# Antibody Fv replacements against a Weissella oryzae protein

The target was an NAD-dependent epimerase/dehydratase family protein from Weissella oryzae.

Target sequence: MEEQDIVYANLGPSPMAEMAKAVVKAAEKSNVRRLIWVATIGIYEEEPKAAIPEMRLQGGMMDDPNSYIGDEPLGADIIEASSIISTIIRPNLLTNDGQSDYVINARTDQVEVAEVSRGNVAHFISQLILQPEQYQNDSVAITNL

Starting heavy (HC) and light (LC) variable domains, each numbered sequentially: VH: EVQLQQSGAELVKPGASVKLSCTASGFSIARLAIHWVKQRPEQGLEWIGRIDPIIDFEKYDPKFQGKATITADTSSNSAYLQLSSLTSEDTAVYYCSRNGRKGSLVYWGQGTLVTVSA VL: DIQMTQSPSSLSASLGGKVTITCKASQDIYKNVAWYQHKPGKGPRLLIHYTSKLQPGIPSRFSGSGSGRDYSFSISNLEPEDIATYYCLQYYSDATFGGGTKLEIK

Predicted starting complex, target first:
């Protein structure tokens, strides 16, 4: 059963702005109307300021000397500005664990730096595919409960 | 404040071409799509197409393929609609519009009347 | 291409009354429907987007509902300024207007 064409994009670490343009253009050319874009926690500086630089380094988010540190917010802005119906997922610090309980936070919520399992992110994405009307044109953080 | 200012009315002959302009203020057309819509007297509204300059992309309703060409000039913050091989069916008011971040057409220009007369 | 079938093509109603206009999409559009008011000599005015969300400044006597392929728009407590043509628009894939409904007040 195929009721809606959905593209899932989990790209990175950089260059996110250029990748966002390419993905949006490809979706437009292919008549894909639904996009799930995986970004990261912190693109809106929604975590406590004292934690932002240290936790990104400690949490497995490493700045490559050749990466574009400010690039992820630009990529997300391109997705949000596009005509494609998008959900931006902002995972907290990823771990290689399975599905458990998790919490979803809104675009404007302050979010504590913590962990989220790849199993939880995968489960949330599967729910978006099964219920494509949820979180249309929205940006959500996901964290283990 | 967002505003879209369109060029003045046009009286043109069949077979000619015309180029209409839409100048934006309050936002950059480099970042948001500009749409064009046709309204004939006593007829409905018809979507012509859009331009999205940040991804270098235009798309047209199939009925306007070959008839309409949409372009943008970011230095003048303007979008353009060119109509070719004009016929009496092209007599209409043409609107430019910008979508909101949710895709619906939120902001509209005042419209430009094009009259095709032999 | 997504077709939008709007009904009825014209309406006549009394002041203070209520009217309902429907649009049926040729496929599921996932609530991506907007409703516009269009008066002669003026540009279209967005009333409702995403099925039921009122634009700022639009009176609550305008309402919308629906899901899937079937969408409705209503005006309650009709006023003389409501004389206009009304359009649905799907914006799930490109954009397609319905055929319009001309509203007259008798």
């Amino acid at each position: 059963m195929e009721e809606q064409d959905i593209v899932y994009a989990n790209l990175g670490p950089s260059p996110m702005a250029e990748m966002a343009k390419a993905v949006v253009k490809a979706a437009e050319k292919s008549n894909v109307r639904r996009l799930i874009w995986v970004a990261t926690i912190g693109i809106y500086e929604e975590e406590p300021k004292a934690a932002i630089p240290e936790m990104r380094l400690q949490g497995g988010m490493m700045d490559d000397p050749n990466s574009y540190i400010g690039d992820e917010p630009l990529g997300a802005d391109i997705i949000e500005a596009s005509s494609i119906i998008s959900t931006i997922i902002r995972p907290n610090l990823l771990t290689n664990d399975g599905q458990s309980d998790y919490v979803i936070n809104a675009r404007t919520d302050q979010v504590e730096v913590a962990e989220v399992s790849r199993g939880n992110v995968a489960h949330f994405i599967s729910q978006l595919i099964l219920q494509p009307e949820q979180y249309q044109n929205d940006s959500v953080a996901i964290t283990n409960l | 404040e967002v505003q879209l200012q369109q060029s003045g009315a046009e009286l043109v002959k069949p077979g000619a071409s015309v180029k209409l302009s839409c100048t934006a203020s309050g936002f950059s057309i480099a970042r948001l799509a500009i749409h064009w819509v046709k309204q004939r007297p006593e007829q409905g509204l018809e979507w012509i197409g859009r331009i999205d300059p940040i991804i270098d992309f235009e798309k047209y309703d199939p009925k306007f393929q070959g008839k309409a060409t949409i372009t943008a000039d970011t230095s003048s913050n303007s979008a353009y609609l060119q109509l070719s091989s004009l016929t009496s069916e092209d007599t209409a008011v043409y609107y430019c519009s910008r979508n909101g971040r949710k895709g619906s057409l939120v902001y509209w220009g005042q419209g430009t009347l094009v009259t095709v007369s032999a | 291409d997504i077709q939008m079938t709007q009904s009825p093509s014209s309406l006549s109603a009394s002041l203070g009354g209520k009217v309902t206009i429907t649009c049926k999409a040729s496929q599921d559009i996932y609530k991506n429907v907007a409703w516009y008011q269009h008066k002669p000599g003026k540009g279209p005015r967005l009333l409702i987007h995403y099925t039921s969300k009122l634009q700022p400044g639009i009176p609550s006597r305008f309402s919308g509902s629906g899901s899937g392929r079937d969408y409705s728009f209503s005006i309650s407590n009709l006023e003389p300024e409501d004389i206009a043509t009304y359009y649905c628009l799907q914006y799930y894939s490109d954009a397609t207007f319905g055929g319009g409904t001309k509203l007259e007040i008798k």

All structures and outcomes here were computed rather than measured, and real binding may differ.

## Trial 1

HC p.Arg101Asn + LC p.Asn32Ser + LC p.Ser93Tyr changed residues that respectively salt-bridged target Asp77, hydrogen-bonded Gln136 and lay against Arg33. The combination was predicted to weaken binding greatly. Both LC positions kept their partners, but HC Asn101 only grazed the target. The lost salt bridge may have contributed, though no replacement was isolated.

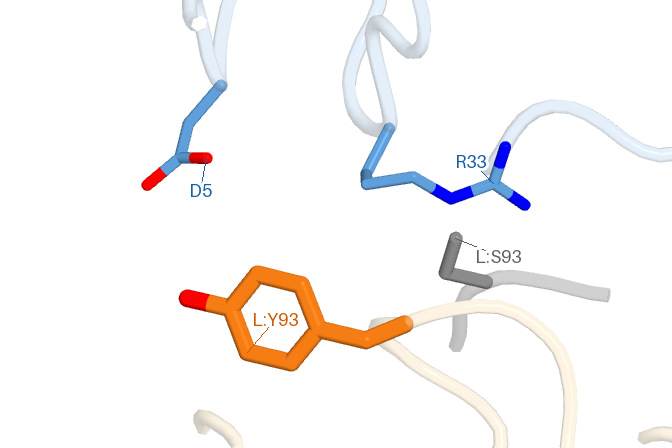
LC p.Ser93Tyr, with the old side chain gray, the new one orange, and target Asp5 and Arg33 blue. Each close-up shows one of several predicted models, with close polar atoms joined by dashes; the text counts only contacts that most of the models share.

## Trial 2

HC p.Arg50Asn removed a CDR-H2 arginine that paired with target Glu28 while sitting near the like-charged Arg33. This alone was predicted to impair binding severely. No reliable pose emerged, but a short, neutral amide probably could not replace the salt bridge.

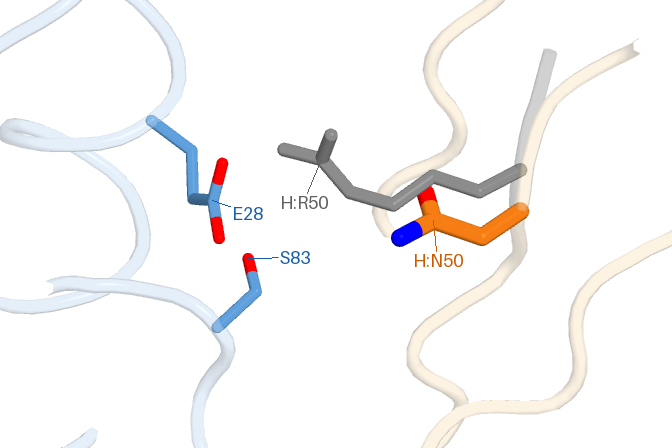
HC p.Arg50Asn with target Glu28 and Ser83.

## Trial 3

HC p.Asp52Glu + HC p.Gly103Lys altered CDR-H2 and CDR-H3 residues that lacked stable target contacts. The pair was predicted to strengthen binding and entered the working design.

HC Glu52 hydrogen-bonded target Ser83, despite approaching the negative Glu28, and HC Arg50 also gained a bond to that serine. HC Lys103 bonded to the backbone of target Glu80 and Ser82 and rested on Asn137. Lysine plausibly suited the carbonyls exposed at this helix end, although either replacement could have supplied the gain.

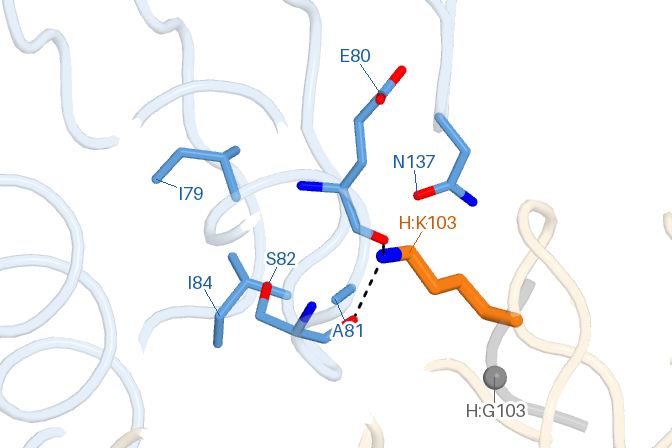
HC p.Gly103Lys with target Glu80, Ser82 and Asn137.

## Trial 4

In HC p.Lys59Leu + LC p.Tyr30Ala, the lysine had hydrogen-bonded target Asn31, while the CDR-L1 tyrosine had covered target Gln4 and Glu133 and made backbone-mediated bonds with Gln4 and Gln136. Predicted binding weakened sharply. The complex could not be modelled confidently; losing either the broad ring or the lysine's bond might explain the drop.

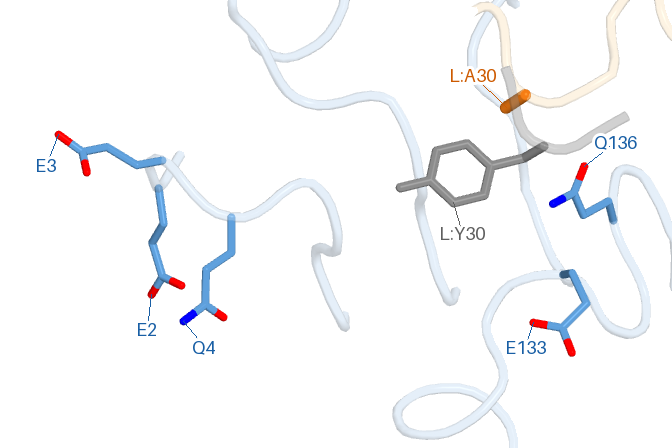
LC p.Tyr30Ala with target Gln4, Glu133 and Gln136.

## Trial 5

LC p.Tyr50Ile replaced a CDR-L2 tyrosine that hydrogen-bonded target Gln136 and the Glu133 backbone. It was predicted to improve binding and was carried forward. The smaller isoleucine made no lasting target contact, so the contacts did not explain the benefit.

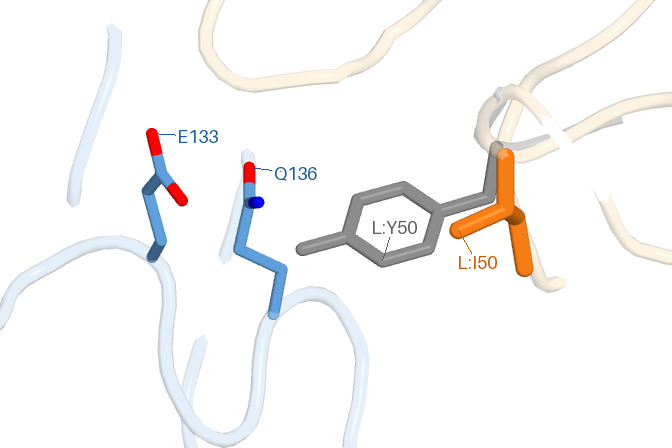
LC p.Tyr50Ile with target Glu133 and Gln136.

## Trial 6

LC p.Gln27Lys + LC p.Lys31Arg changed CDR-L1 residues that brushed target Glu2 and Glu133, respectively. Predicted binding hardly moved, and neither was kept. LC Arg31 settled against target Glu133, while LC Lys27 remained peripheral. Neither formed a salt bridge, perhaps explaining the indifference.

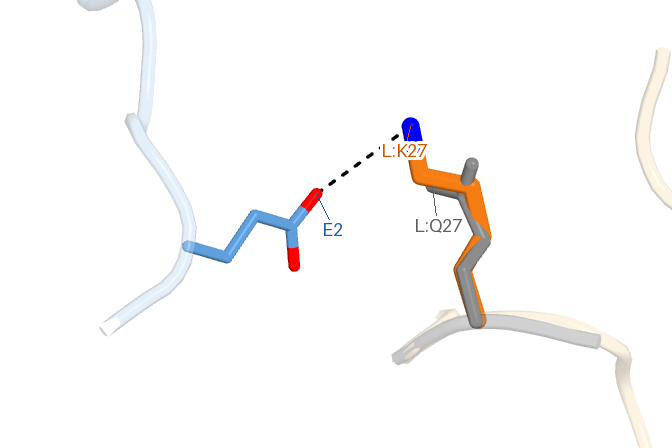
LC p.Gln27Lys with target Glu2.

## Trial 7

HC p.Arg31Ile + HC p.Lys102Tyr replaced a CDR-H1 arginine skimming target Leu74, Asp77 and Ala81, and a CDR-H3 lysine hydrogen-bonded to target Asn137. Predicted binding stayed about level, and the working design stood. In a shifted pose, HC Ile31 met target Ile69 and HC Tyr102 leaned on target Asn137. New packing may have offset the lost bonds.

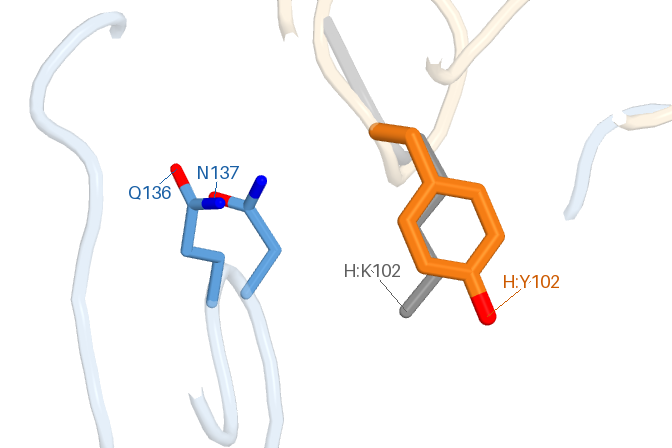
HC p.Lys102Tyr with target Gln136 and Asn137, the old binder overlaid on the new pose.

## Trial 8

HC p.Arg50Pro + LC p.Tyr92Trp + LC p.Ser93Tyr changed the arginine bonded to target Glu28 and Ser83, plus two CDR-L3 residues lying on target Arg33. LC Tyr92 also hydrogen-bonded target Gln4. Together they were predicted to impair binding greatly.

HC Pro50 had no stable partner. LC Trp92 still packed against target Arg33 and Ile85 but lost the hydrogen bonds, and LC Tyr93 met target Asn31. The missing salt bridge was a likely contributor, given trial 2.

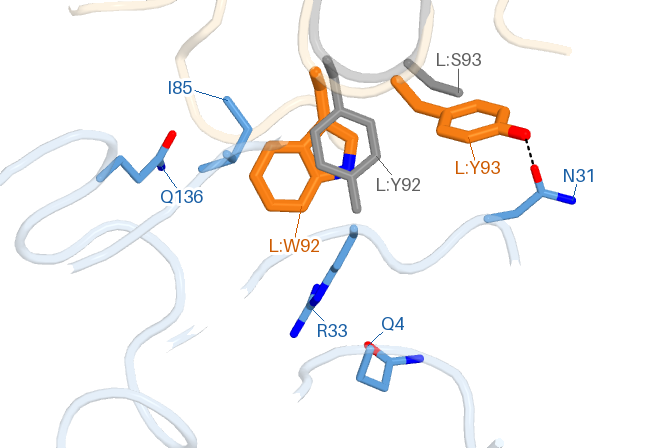
LC p.Tyr92Trp + LC p.Ser93Tyr with target Gln4, Asn31, Arg33 and Ile85.

## Trial 9

HC p.Lys59His + HC p.Lys103His + LC p.Ser93Trp replaced the respective partners of target Asn31, the Glu80 and Ser82 backbone, and Arg33. The set was predicted to weaken binding. HC His59 disengaged, and HC His103 bonded to target Ser82 and Asn137 but not Glu80. LC Trp93 covered target Asn31 and Arg33. The added ring packing possibly failed to repay the loss of two lysines.

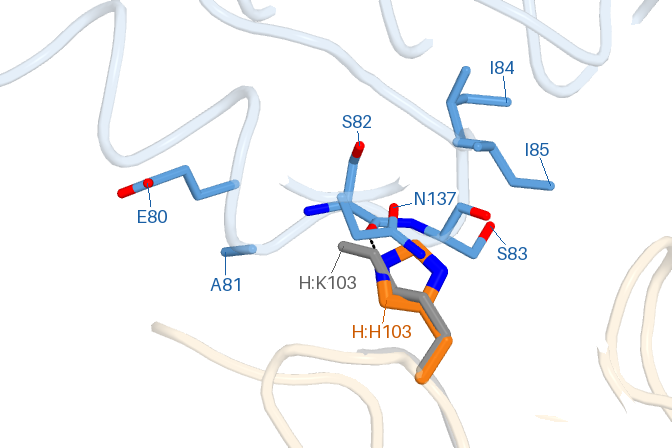
HC p.Lys103His with target Glu80, Ser82, Ser83 and Asn137.

## Trial 10

HC p.Arg101Lys shortened a CDR-H3 residue that bonded to the backbone of target Asn137 and lay near Arg107. It left predicted binding essentially unchanged and was not adopted. Lysine lost the bond and kept the like-charged neighbour, suggesting that the bond mattered little.

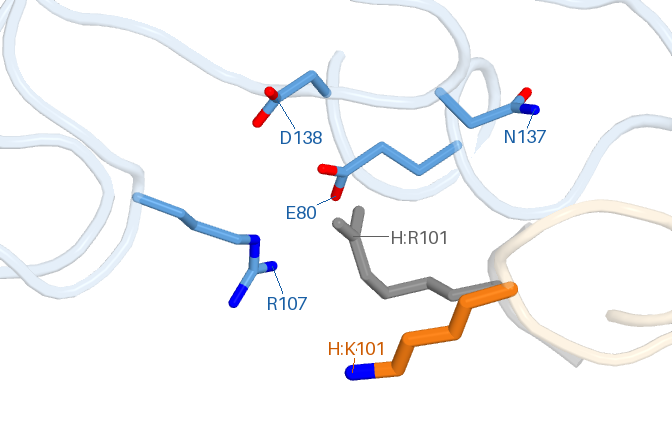
HC p.Arg101Lys with target Arg107 and Asn137.

## Trial 11

HC p.Arg101Tyr + HC p.Lys103Arg altered two neighbours of target Asn137, the lysine also bonding to the Glu80 and Ser82 backbone. The pair was predicted to impair binding. HC Tyr101 rested on target Glu80, while HC Arg103 added bonds to target Ile79, Ile84 and Asn137. These richer contacts did not explain the decline, though fitting larger groups may have carried a cost.

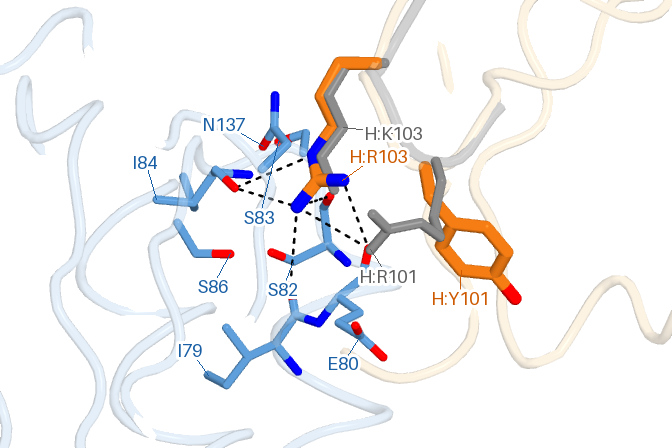
HC p.Arg101Tyr + HC p.Lys103Arg with target Ile79, Glu80, Ser82, Ile84 and Asn137.

## Trial 12

HC p.Arg31Ile, now alone, replaced the arginine loosely touching target Leu74, Asp77 and Ala81. No clear change in binding was predicted, and arginine stayed. Isoleucine found target Met62 and Tyr68; its different partner in trial 7 suggested that it had no well-defined pocket.

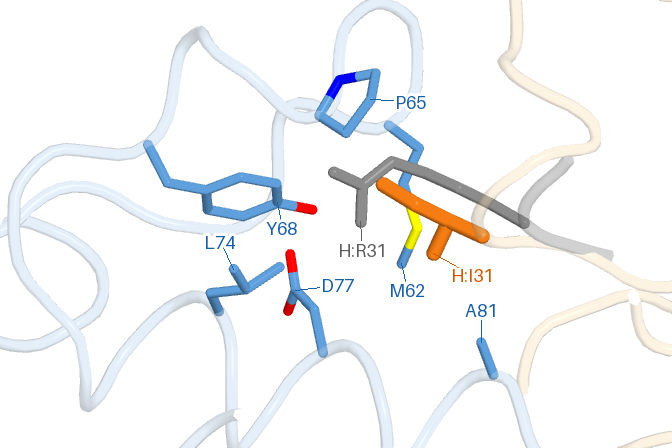
HC p.Arg31Ile with target Met62, Tyr68 and Asp77.

## Trial 13

HC p.Ile55Trp enlarged a CDR-H2 residue nestled against target helix residues Lys21, Val24 and Lys25, with a backbone bond to the last. It was predicted to weaken binding substantially. Tryptophan kept target Val24 and reached Ile78 and Ser82, but left both lysines. The ring was probably too bulky for isoleucine's seat.

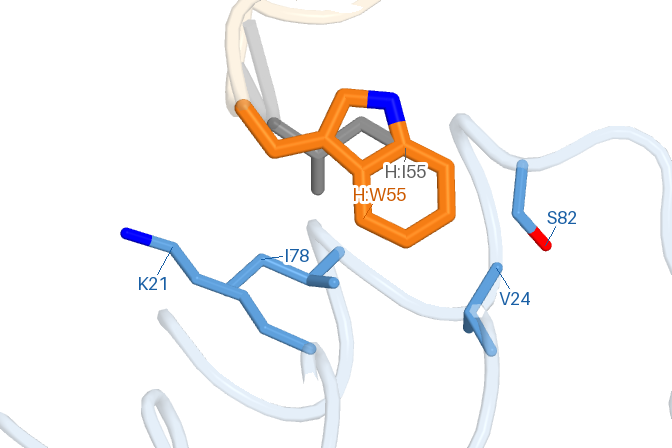
HC p.Ile55Trp with target Lys21, Val24, Ile78 and Ser82, the old binder overlaid on the new pose.

## Trial 14

In HC p.Asn99Met + HC p.Arg101Lys + LC p.Asp28Gln, the CDR-H3 asparagine had lacked a stable partner, the arginine had bonded to target Asn137, and the CDR-L1 aspartate had grazed target Glu2. The trio was predicted to strengthen binding and joined the working design.

HC Met99 packed against target Ser82 and Ser83, while HC Lys101 only skimmed target Asn137. LC Gln28 gained packing and a backbone bond with target Glu2. Since HC p.Arg101Lys alone had been neutral, the gain likely came from methionine filling space, from removing a negative charge beside an acidic residue, or both.

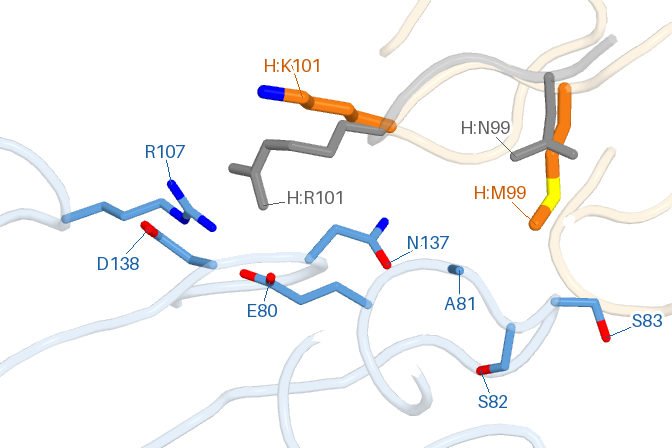
HC p.Asn99Met + HC p.Arg101Lys with target Ser82, Ser83 and Asn137.

## Trial 15

HC p.Arg31Leu + HC p.Glu52Leu replaced the arginine brushing target Asp77 and Ala81 and the glutamate bonded to target Ser83. Weaker binding was predicted. HC Leu31 scarcely reached the target, and HC Leu52 lay on target Ala81 and Ser82 without the hydrogen bond. As HC position 31 had tolerated isoleucine, losing the glutamate seemed the likelier cause.

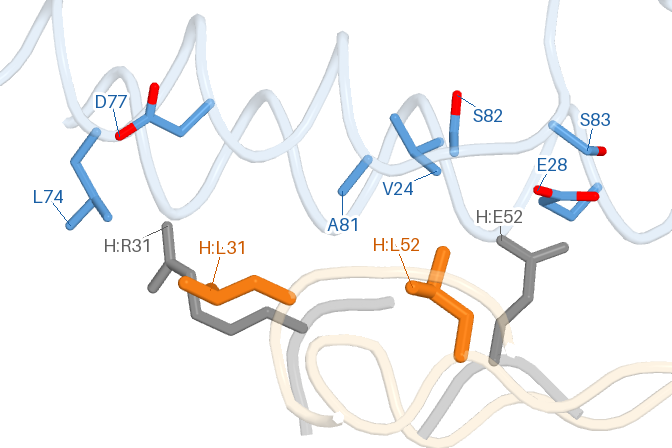
HC p.Arg31Leu + HC p.Glu52Leu with target Asp77, Ala81, Ser82 and Ser83.

## Trial 16

HC p.Arg50Lys + LC p.Gln28Lys changed the partner of target Glu28 and Ser83 and that of target Glu2. The pair was predicted to leave binding much the same and was not retained. HC Lys50 preserved both the salt bridge and the hydrogen bond, suggesting that a long, positive side chain sufficed. LC Lys28 still touched target Glu2 but lost the backbone bond.

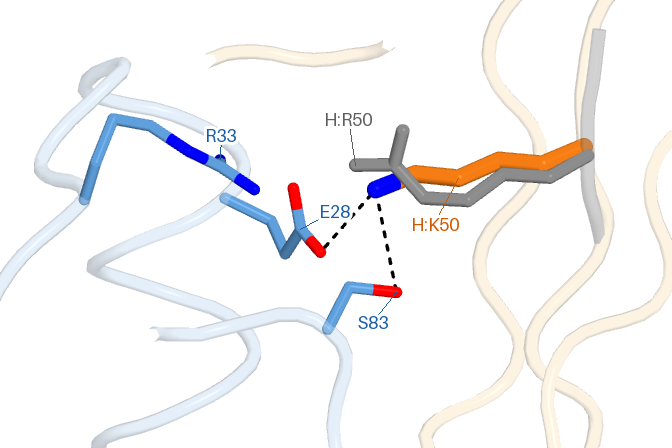
HC p.Arg50Lys with target Glu28, Arg33 and Ser83.

## Trial 17

LC p.Tyr30Arg removed the ring lying across target Gln4, Pro132 and Glu133. This replacement was predicted to impair binding. Arginine gained a salt bridge to target Asp5 but lost the Gln4 packing, so aromatic shape apparently mattered more than charge pairing.

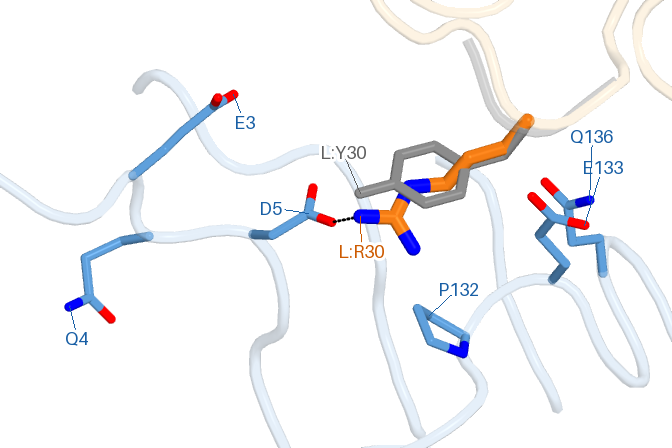
LC p.Tyr30Arg with target Gln4, Asp5, Pro132 and Glu133.

## Final design

The best design came from trial 14 and was predicted to bind far more strongly than the start, with a confidently modelled interface. It carried HC p.Asp52Glu + HC p.Asn99Met + HC p.Arg101Lys + HC p.Gly103Lys + LC p.Asp28Gln + LC p.Tyr50Ile.

Final sequences: VH: EVQLQQSGAELVKPGASVKLSCTASGFSIARLAIHWVKQRPEQGLEWIGRIEPIIDFEKYDPKFQGKATITADTSSNSAYLQLSSLTSEDTAVYYCSRMGKKKSLVYWGQGTLVTVSA VL: DIQMTQSPSSLSASLGGKVTITCKASQQIYKNVAWYQHKPGKGPRLLIHITSKLQPGIPSRFSGSGSGRDYSFSISNLEPEDIATYYCLQYYSDATFGGGTKLEIK

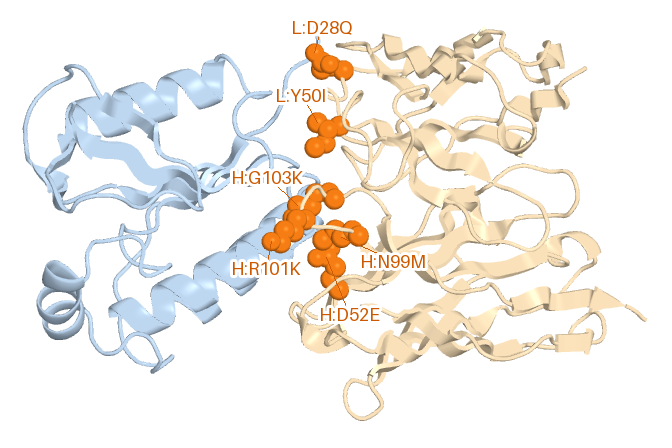
The final complex, with the target pale blue, the binder pale orange and replaced side chains as orange spheres.

## What this target wants

The predictions favored arginine or lysine at HC 50 for target Glu28, a compact hydrophobic residue at HC 55 against the target helix around Val24, and tyrosine at LC 30 across target Gln4, Pro132 and Glu133. Isoleucine was preferred to tyrosine at LC 50, for unclear reasons.

With less certainty, combined replacements supported HC Glu52, Met99 and Lys103 around target Glu80 to Ser83, supplying a hydrogen-bond acceptor, flexible packing and an amine for backbone carbonyls. They also supported a neutral LC Gln28 beside target Glu2, where lysine seemed tolerated, and keeping LC Tyr92 against target Gln4 and Arg33.

The predictions disfavored losing the charge at HC 50, placing a bulky ring at HC 55 and removing the ring at LC 30. Extra contacts alone were no assurance of stronger predicted binding.